Mutations in a nanobody against a Neiella HPF/RaiA family protein

The nanobody covered the N-terminal strand of its target, an HPF/RaiA family ribosome-associated protein from Neiella, along with the loop and helix that follow and lysines on a nearby strand. This surface offered exposed backbone, hydrophobic side chains and charges of both signs. All structures and outcomes described here were computed, and no affinity was measured.

Target sequence: MLIVLQSAGAPLTPSLEDYIRRRINFSLARFSNEVRKIKVRVSDTAGAGGSYVKRCLIKVSLKNNADVTIEDVQDKAVLAVDRAAHRAKKTLLRRLTQRRRKNRFQGSRFSHSAA

Starting nanobody: DVQLVESGGGLVQAGGSLRVSCAASGRTSDINLMGWFRQAPGKEREFVAAIRWGYGITYYADSVKGRFTISRDSAKNTVYLQMNSLKPEDTAVYYCAASEEKVLRIKDLPQLEYYWGQGTQVTVSS

Backbone model:
Amino acid sequence: MLIVLQSAGAPLTPSLEDYIRRRINFSLARFSNEVRKIKVRVSDTAGAGGSYVKRCLIKVSLKNNADVTIEDVQDKAVLAVDRAAHRAKKTLLRRLTQRRRKNRFQGSRFSHSAA
Amino acid sequence: DVQLVESGGGLVQAGGSLRVSCAASGRTSDINLMGWFRQAPGKEREFVAAIRWGYGITYYADSVKGRFTISRDSAKNTVYLQMNSLKPEDTAVYYCAASEEKVLRIKDLPQLEYYWGQGTQVTVSS
Repeated sequence: MLIVLQSAGAPLTPSLEDYIRRRINFSLARFSNEVRKIKVRVSDTAGAGGSYVKRCLIKVSLKNNADVTIEDVQDKAVLAVDRAAHRAKKTLLRRLTQRRRKNRFQGSRFSHSAA
Repeated sequence: DVQLVESGGGLVQAGGSLRVSCAASGRTSDINLMGWFRQAPGKEREFVAAIRWGYGITYYADSVKGRFTISRDSAKNTVYLQMNSLKPEDTAVYYCAASEEKVLRIKDLPQLEYYWGQGTQVTVSS
């Protein structure tokens, strides 16, 4: 499952990168056959009243469905990641467990062209 | 938004060395990864080397490990590729690449969204 990370403002620490990896796999790996790519963007933003908050955006690109985009804002990055991952899982469950379309997916095998 | 300018390409004899560089300008504060790809005539563009901006972790294609070294000067927003023990099969256009994304696995590096430089020709004669 392809996971890409992005930051705006402060760079991601190695510990936060590892946390994001574990949390995304825990929440979303069950959908790996349906997922082309997961982008996780963490950014700093100013909150109301002058406090700093963290924004986590998770964009899930699906092979045969419209993208799922979740954005969550919390006081701490770990909380924003947790909440966004949970909400992405719920949205994916709702989207992908509906059986109104045939379960045949025409996705190609993922390329392993990395050197 | 991000502009990349390569320099340092040229003609060199087999066994020789060459250093190429790439300077990034524009909106560079969100760059997480810079590196190099190459494309020989009639072949697909392939990954060569990359360096992560935060902690300087480096990645190399197997075909260049031990011969090429990627490095950076973060003050100048510049990456360098030192190419030693060059072979005729290293002949290609070398493209600087920068991404606001990073991956957790080296095999996923070609899948990132990249800004691209114009390319610099490296020719290795026998």

Residues are numbered sequentially along each chain, without an antibody numbering scheme. At the start, the nanobody's CDR3 lay along target L2, V4 and L5, while CDR2 reached target P14 and E17. Each mutant was built from the best design so far, called the template, and compared with it.

(1) It seemed that E100D+E101R, when placed in the template, was unfavorable to predicted binding. In CDR3, E100 had only grazed target L5 and Q6, whereas E101 had packed against V4 and formed salt bridges with K37 and K39. The mutant could not be placed on the target with confidence, so its contacts were unknown. An arginine facing those lysines may have been repelled, although neither mutation was tested alone. The template was kept.

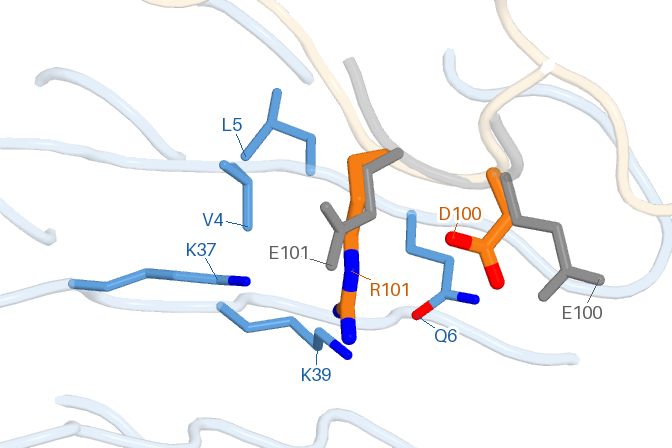
E100D+E101R laid onto the template's pose near target V4, K37 and K39, with old side chains gray, new ones orange and target residues blue. Throughout, dashed lines are the polar contacts of just the one model drawn; the text follows the consensus of the predictions, so the two can differ.

(2) With E101D+I106K, binding was predicted to be comparable. The shorter D101 still packed on target V4 and paired with K39, and it exchanged the K37 salt bridge for a hydrogen bond to Q6. Position 106, also in CDR3, made no lasting contact as either residue. Keeping a negative charge at 101 apparently sufficed, and the template stayed as it was.

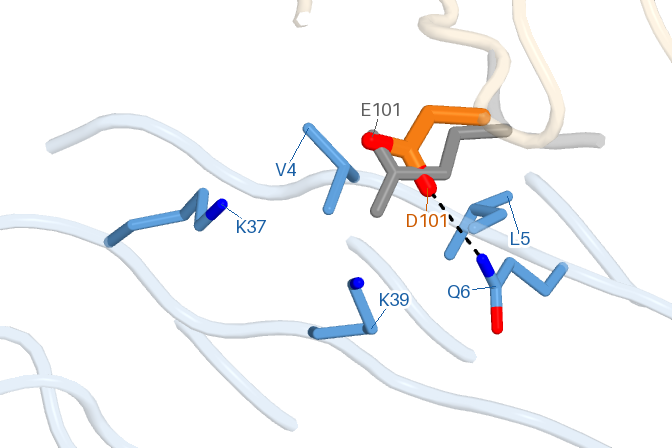
E101D beside target V4, Q6, K37 and K39.

(3) E100K seemed to leave predicted affinity intact. The glutamate had brushed target L5 and Q6, and the lysine brushed only Q6. Such slight contact probably explained why even a charge reversal was tolerated. The mutation was not adopted.

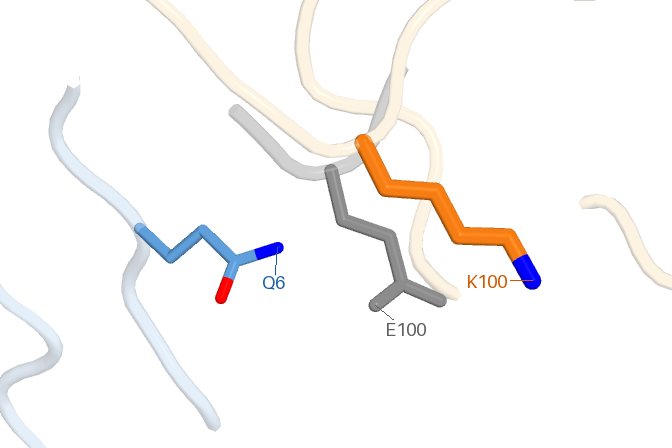
E100K beside target Q6.

(4) For D30E+N32R, the predicted effect on binding was favorable. Both CDR1 residues had made only glancing contact, D30 with target A8 and N32 with L5, Q6 and S7. R32 now hydrogen-bonded to S7 and to the backbone of S7 and G9, and packed against P11, while E30 lightly touched S7 through G9 and R41. Elsewhere, nanobody V103 gained packing on target V4, and E101 and E113 lost their salt bridges to target K37. Arginine's length and hydrogen-bond donors appeared well suited to the target loop, but the gain belonged to the pair. This mutant became the template.

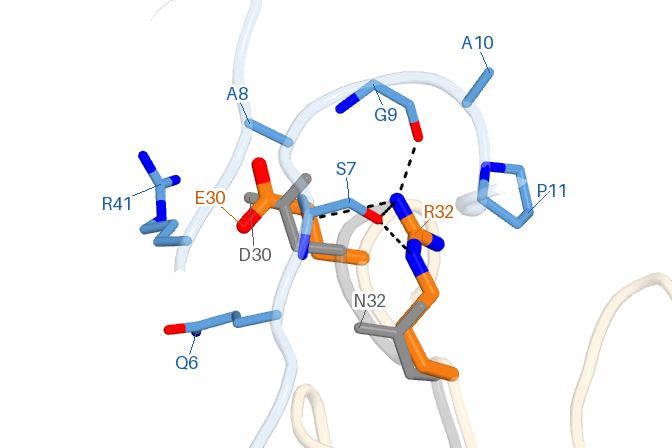
D30E+N32R beside target S7, A8, G9, P11 and R41.

(5) The K102V mutant was predicted to be much the stronger binder. In CDR3, K102 had made a backbone-to-backbone hydrogen bond with target L5, packed on L5 and E17, and formed a salt bridge with E17. Valine retained only the contacts with L5, and nanobody R105 lost a hydrogen bond to the target M1 backbone. The contacts alone therefore did not explain the gain. A plausible inference was that valine, being β-branched and nonpolar, favored a strand conformation and suited the neighboring leucine. K102V was carried forward.

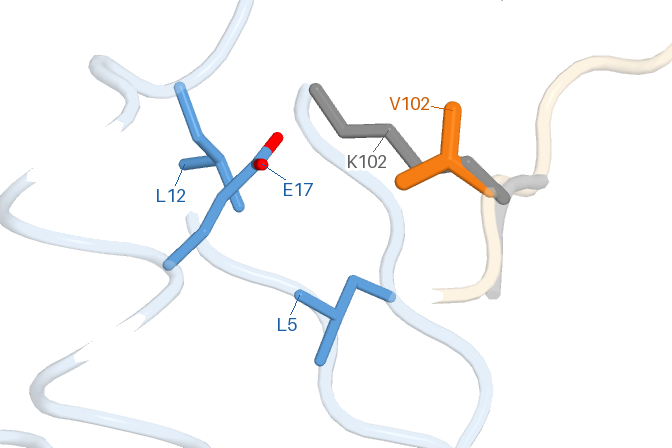
K102V beside target L5, L12 and E17.

(6) E30V+L104G hindered binding in the prediction. In the template, E30 had come to pack on target A8 and pair with R41, but valine made no steady contact. In CDR3, L104 had packed on target R21, which glycine scarcely reached. New packing between nanobody E101 and target K39 evidently did not compensate. Either loss could have been responsible, and the template was retained.

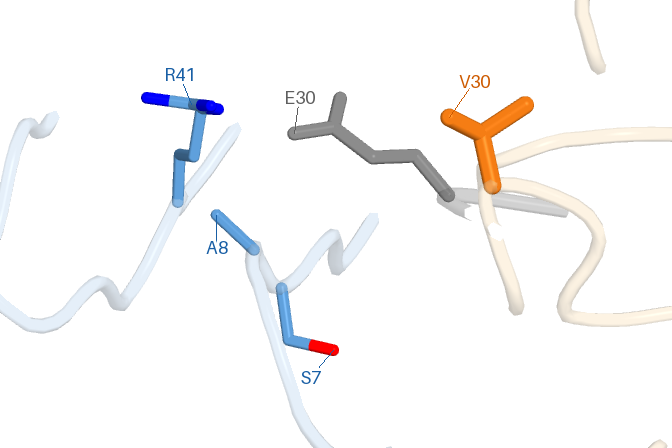
E30V beside target S7, A8 and R41.

(7) Placed in the template, L104Y appeared favorable to predicted binding. Leucine had packed only on target R21. Tyrosine packed on I3 and L5 of the strand and on E17 and R21 of the helix, and hydrogen-bonded to the backbone of both helix residues. Its broad ring seemed to fill the space between strand and helix. L104Y joined the template.

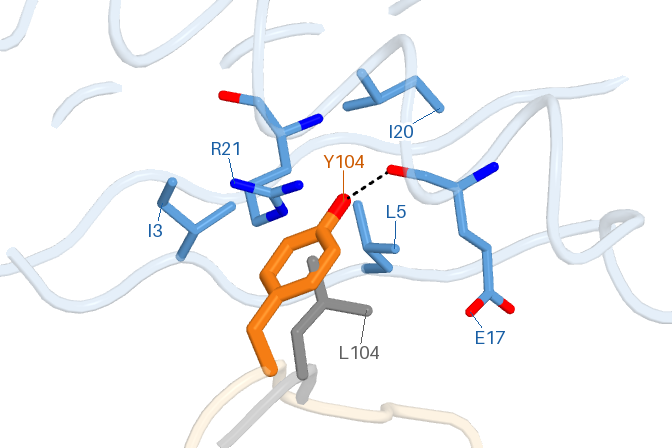
L104Y among target I3, L5, E17, I20 and R21.

(8) With V103Y, binding was expected to be much poorer. V103 had packed on target V4, whereas tyrosine merely skimmed I3 and R21. Its neighbors also suffered: Y104 lost its packing on target I3 and L5, and E100 lost a hydrogen bond it had acquired with Q6. E101 gained packing on Q6, and both it and E113 regained salt bridges to K37. The bulky ring had probably shifted CDR3 out of its close fit, and the mutant was discarded.

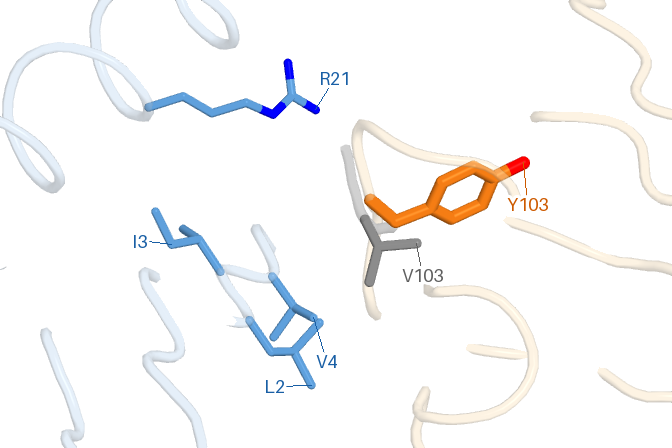
V103Y near target I3, V4 and R21.

(9) V102L+Y104A seemed to diminish predicted affinity sharply. L102 preserved the backbone hydrogen bond with target L5 but no longer packed on it. A104 packed only on R21, giving up the tyrosine's other packing and its hydrogen bonds. Both mutations thus withdrew packing from L5, though their shares of the loss could not be separated. The template was unchanged.

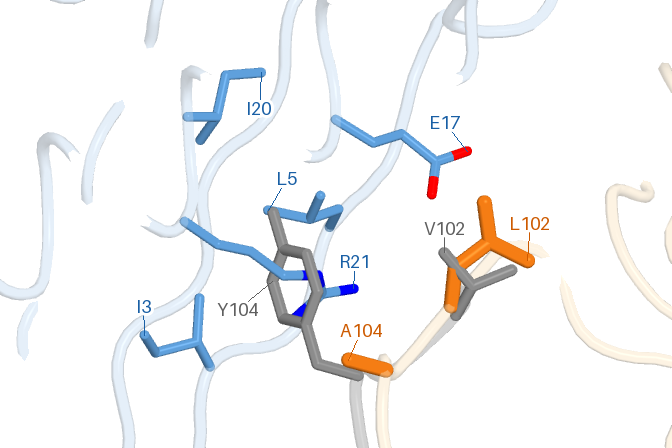
V102L+Y104A beside target I3, L5, E17 and R21.

(10) Y104F had essentially no effect on predicted binding. Phenylalanine packed on target I3, L5, E17 and R21 just as tyrosine had, without the hydrogen bonds to the helix backbone. This suggested that the ring mattered more than the hydroxyl. Tyrosine remained in the template.

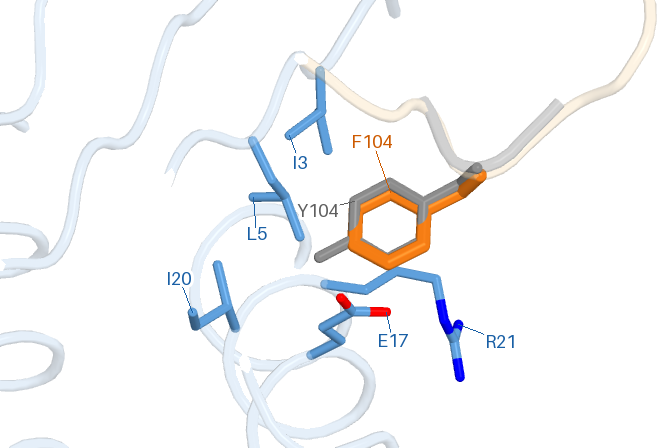
Y104F among target I3, L5, E17 and R21.

(11) The S29G+Y104I mutant was modelled as the weaker binder. Position 29 in CDR1 grazed target G9 before and after. Isoleucine at 104 kept the packing on I3 and R21 but lost L5, E17 and the hydrogen bonds. The missing ring was the likelier cause, although added flexibility from glycine could not be excluded. Neither mutation was kept.

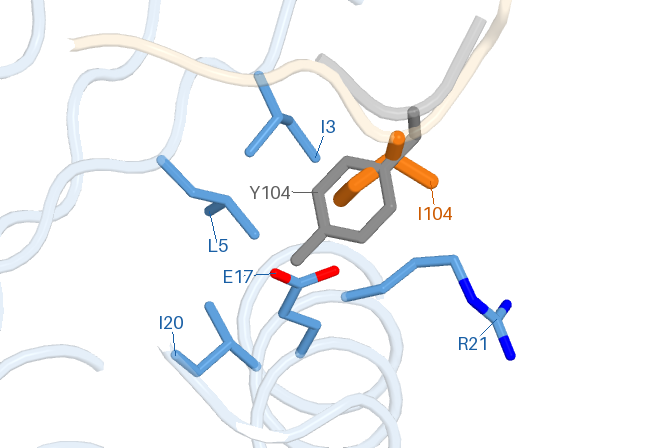
Y104I near target I3, L5, E17 and R21.

(12) On its own, Y104V hindered predicted binding. Valine packed only on target R21, and a restored salt bridge between nanobody E113 and target K37 did not make up the difference. Hydrophobicity alone was apparently insufficient without the reach of an aromatic ring. The template again kept Y104.

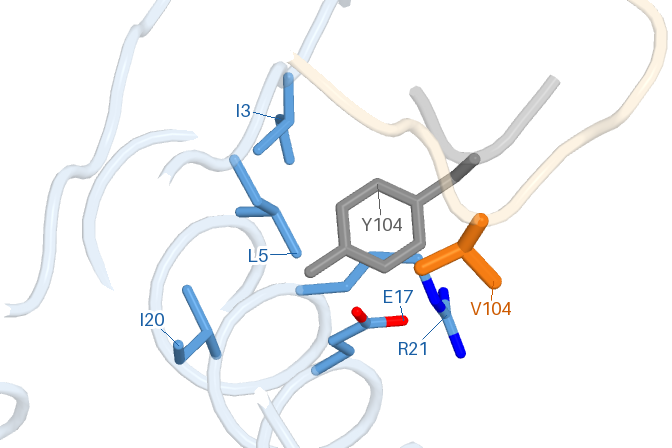
Y104V near target I3, L5, E17 and R21.

(13) R32Q appeared to be unfavorable to binding in the model. Glutamine preserved the hydrogen bonds to target S7, including its backbone, but lost the bond to the G9 backbone and the packing on P11. It was probably too short to follow the loop as far as arginine did. R32 was retained.

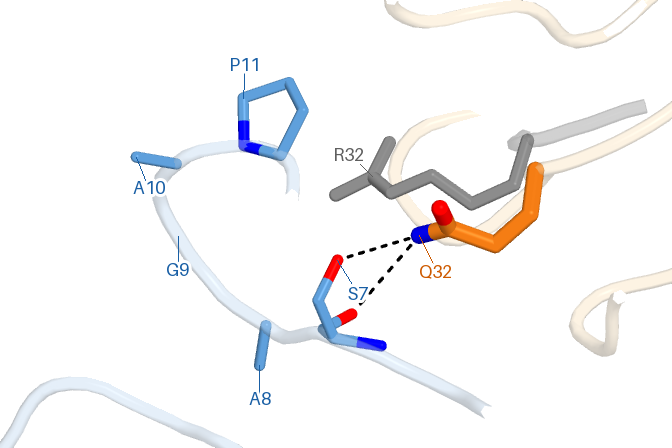
R32Q beside target S7, G9 and P11.

(14) With R52A, binding was predicted to be far poorer. The CDR2 arginine had formed a salt bridge with target E17, and alanine made no stable contact. Nanobody Y104 also lost its packing on target I3 and L5, and E100 its hydrogen bond to Q6, while Y55 gained packing on L12 and E101 on Q6. The salt bridge thus seemed to help position the wider interface. The template was kept.

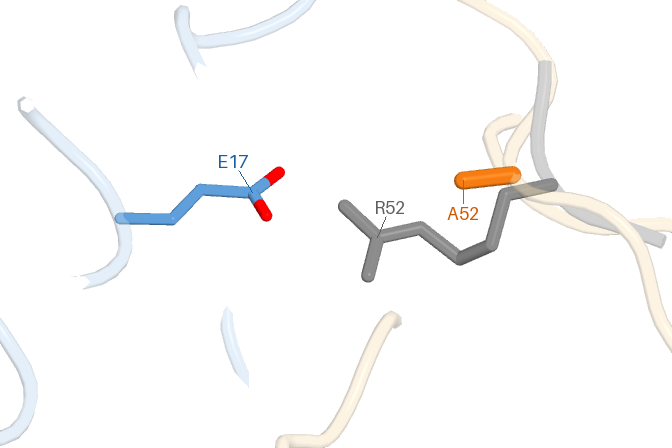
R52A opposite target E17.

(15) For R32V+Y55F, the predicted effect was strongly unfavorable. V32 lost all of arginine's steady contacts with target S7, G9 and P11. In CDR2, Y55 had packed on T13 and P14, and phenylalanine extended this to P11 and L12. Given the result with R32Q, the loss of arginine was the probable cause, but Y55F was never tested alone. This mutant was set aside.

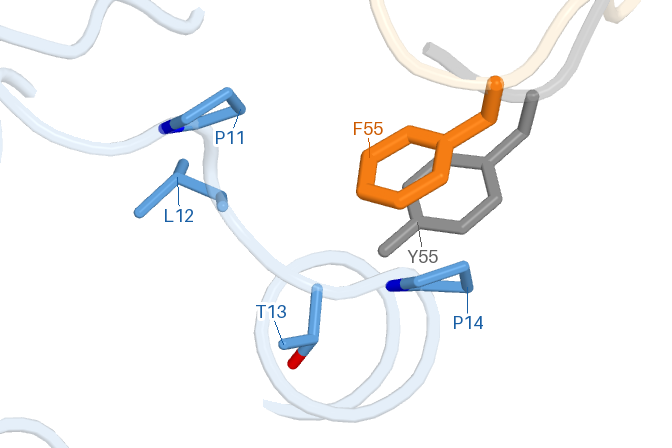
Y55F beside target P11, L12, T13 and P14.

The best design was the template from mutant 7, carrying D30E+N32R+K102V+L104Y. Its interface was modelled with confidence, and it was predicted to bind far better than the starting nanobody.

Final nanobody: DVQLVESGGGLVQAGGSLRVSCAASGRTSEIRLMGWFRQAPGKEREFVAAIRWGYGITYYADSVKGRFTISRDSAKNTVYLQMNSLKPEDTAVYYCAASEEVVYRIKDLPQLEYYWGQGTQVTVSS

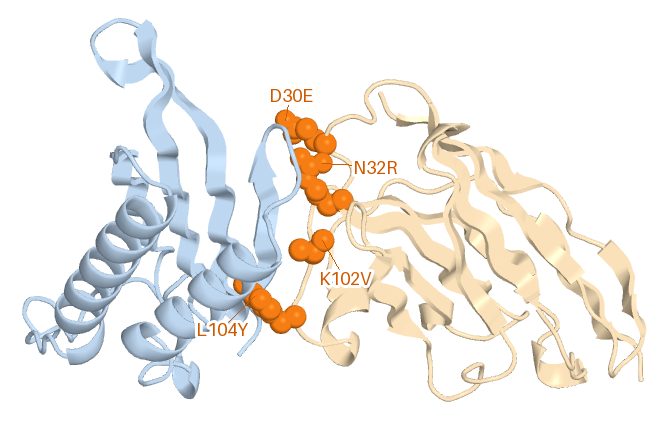
The final complex, with the target pale blue, the nanobody pale orange and the side chains that differ from the start as orange spheres.

The predictions favored a CDR3 fitted closely to the target's first strand, with compact valines at 102 and 103 against L5 and V4, and an aromatic ring at 104, tyrosine or phenylalanine, between strand and helix. They also favored arginine at 32 for the target's S7 to P11 loop, arginine at 52 for E17, and probably an acidic residue at 101 near K39. Nanobody Y55, R105, D108, Q111 and L112 supplied further contacts, though their contributions were not isolated. The changes to avoid were a bulky ring at 103, small or aliphatic residues at 104, shorter replacements for R32 or R52 and, less certainly, a positive charge at 101.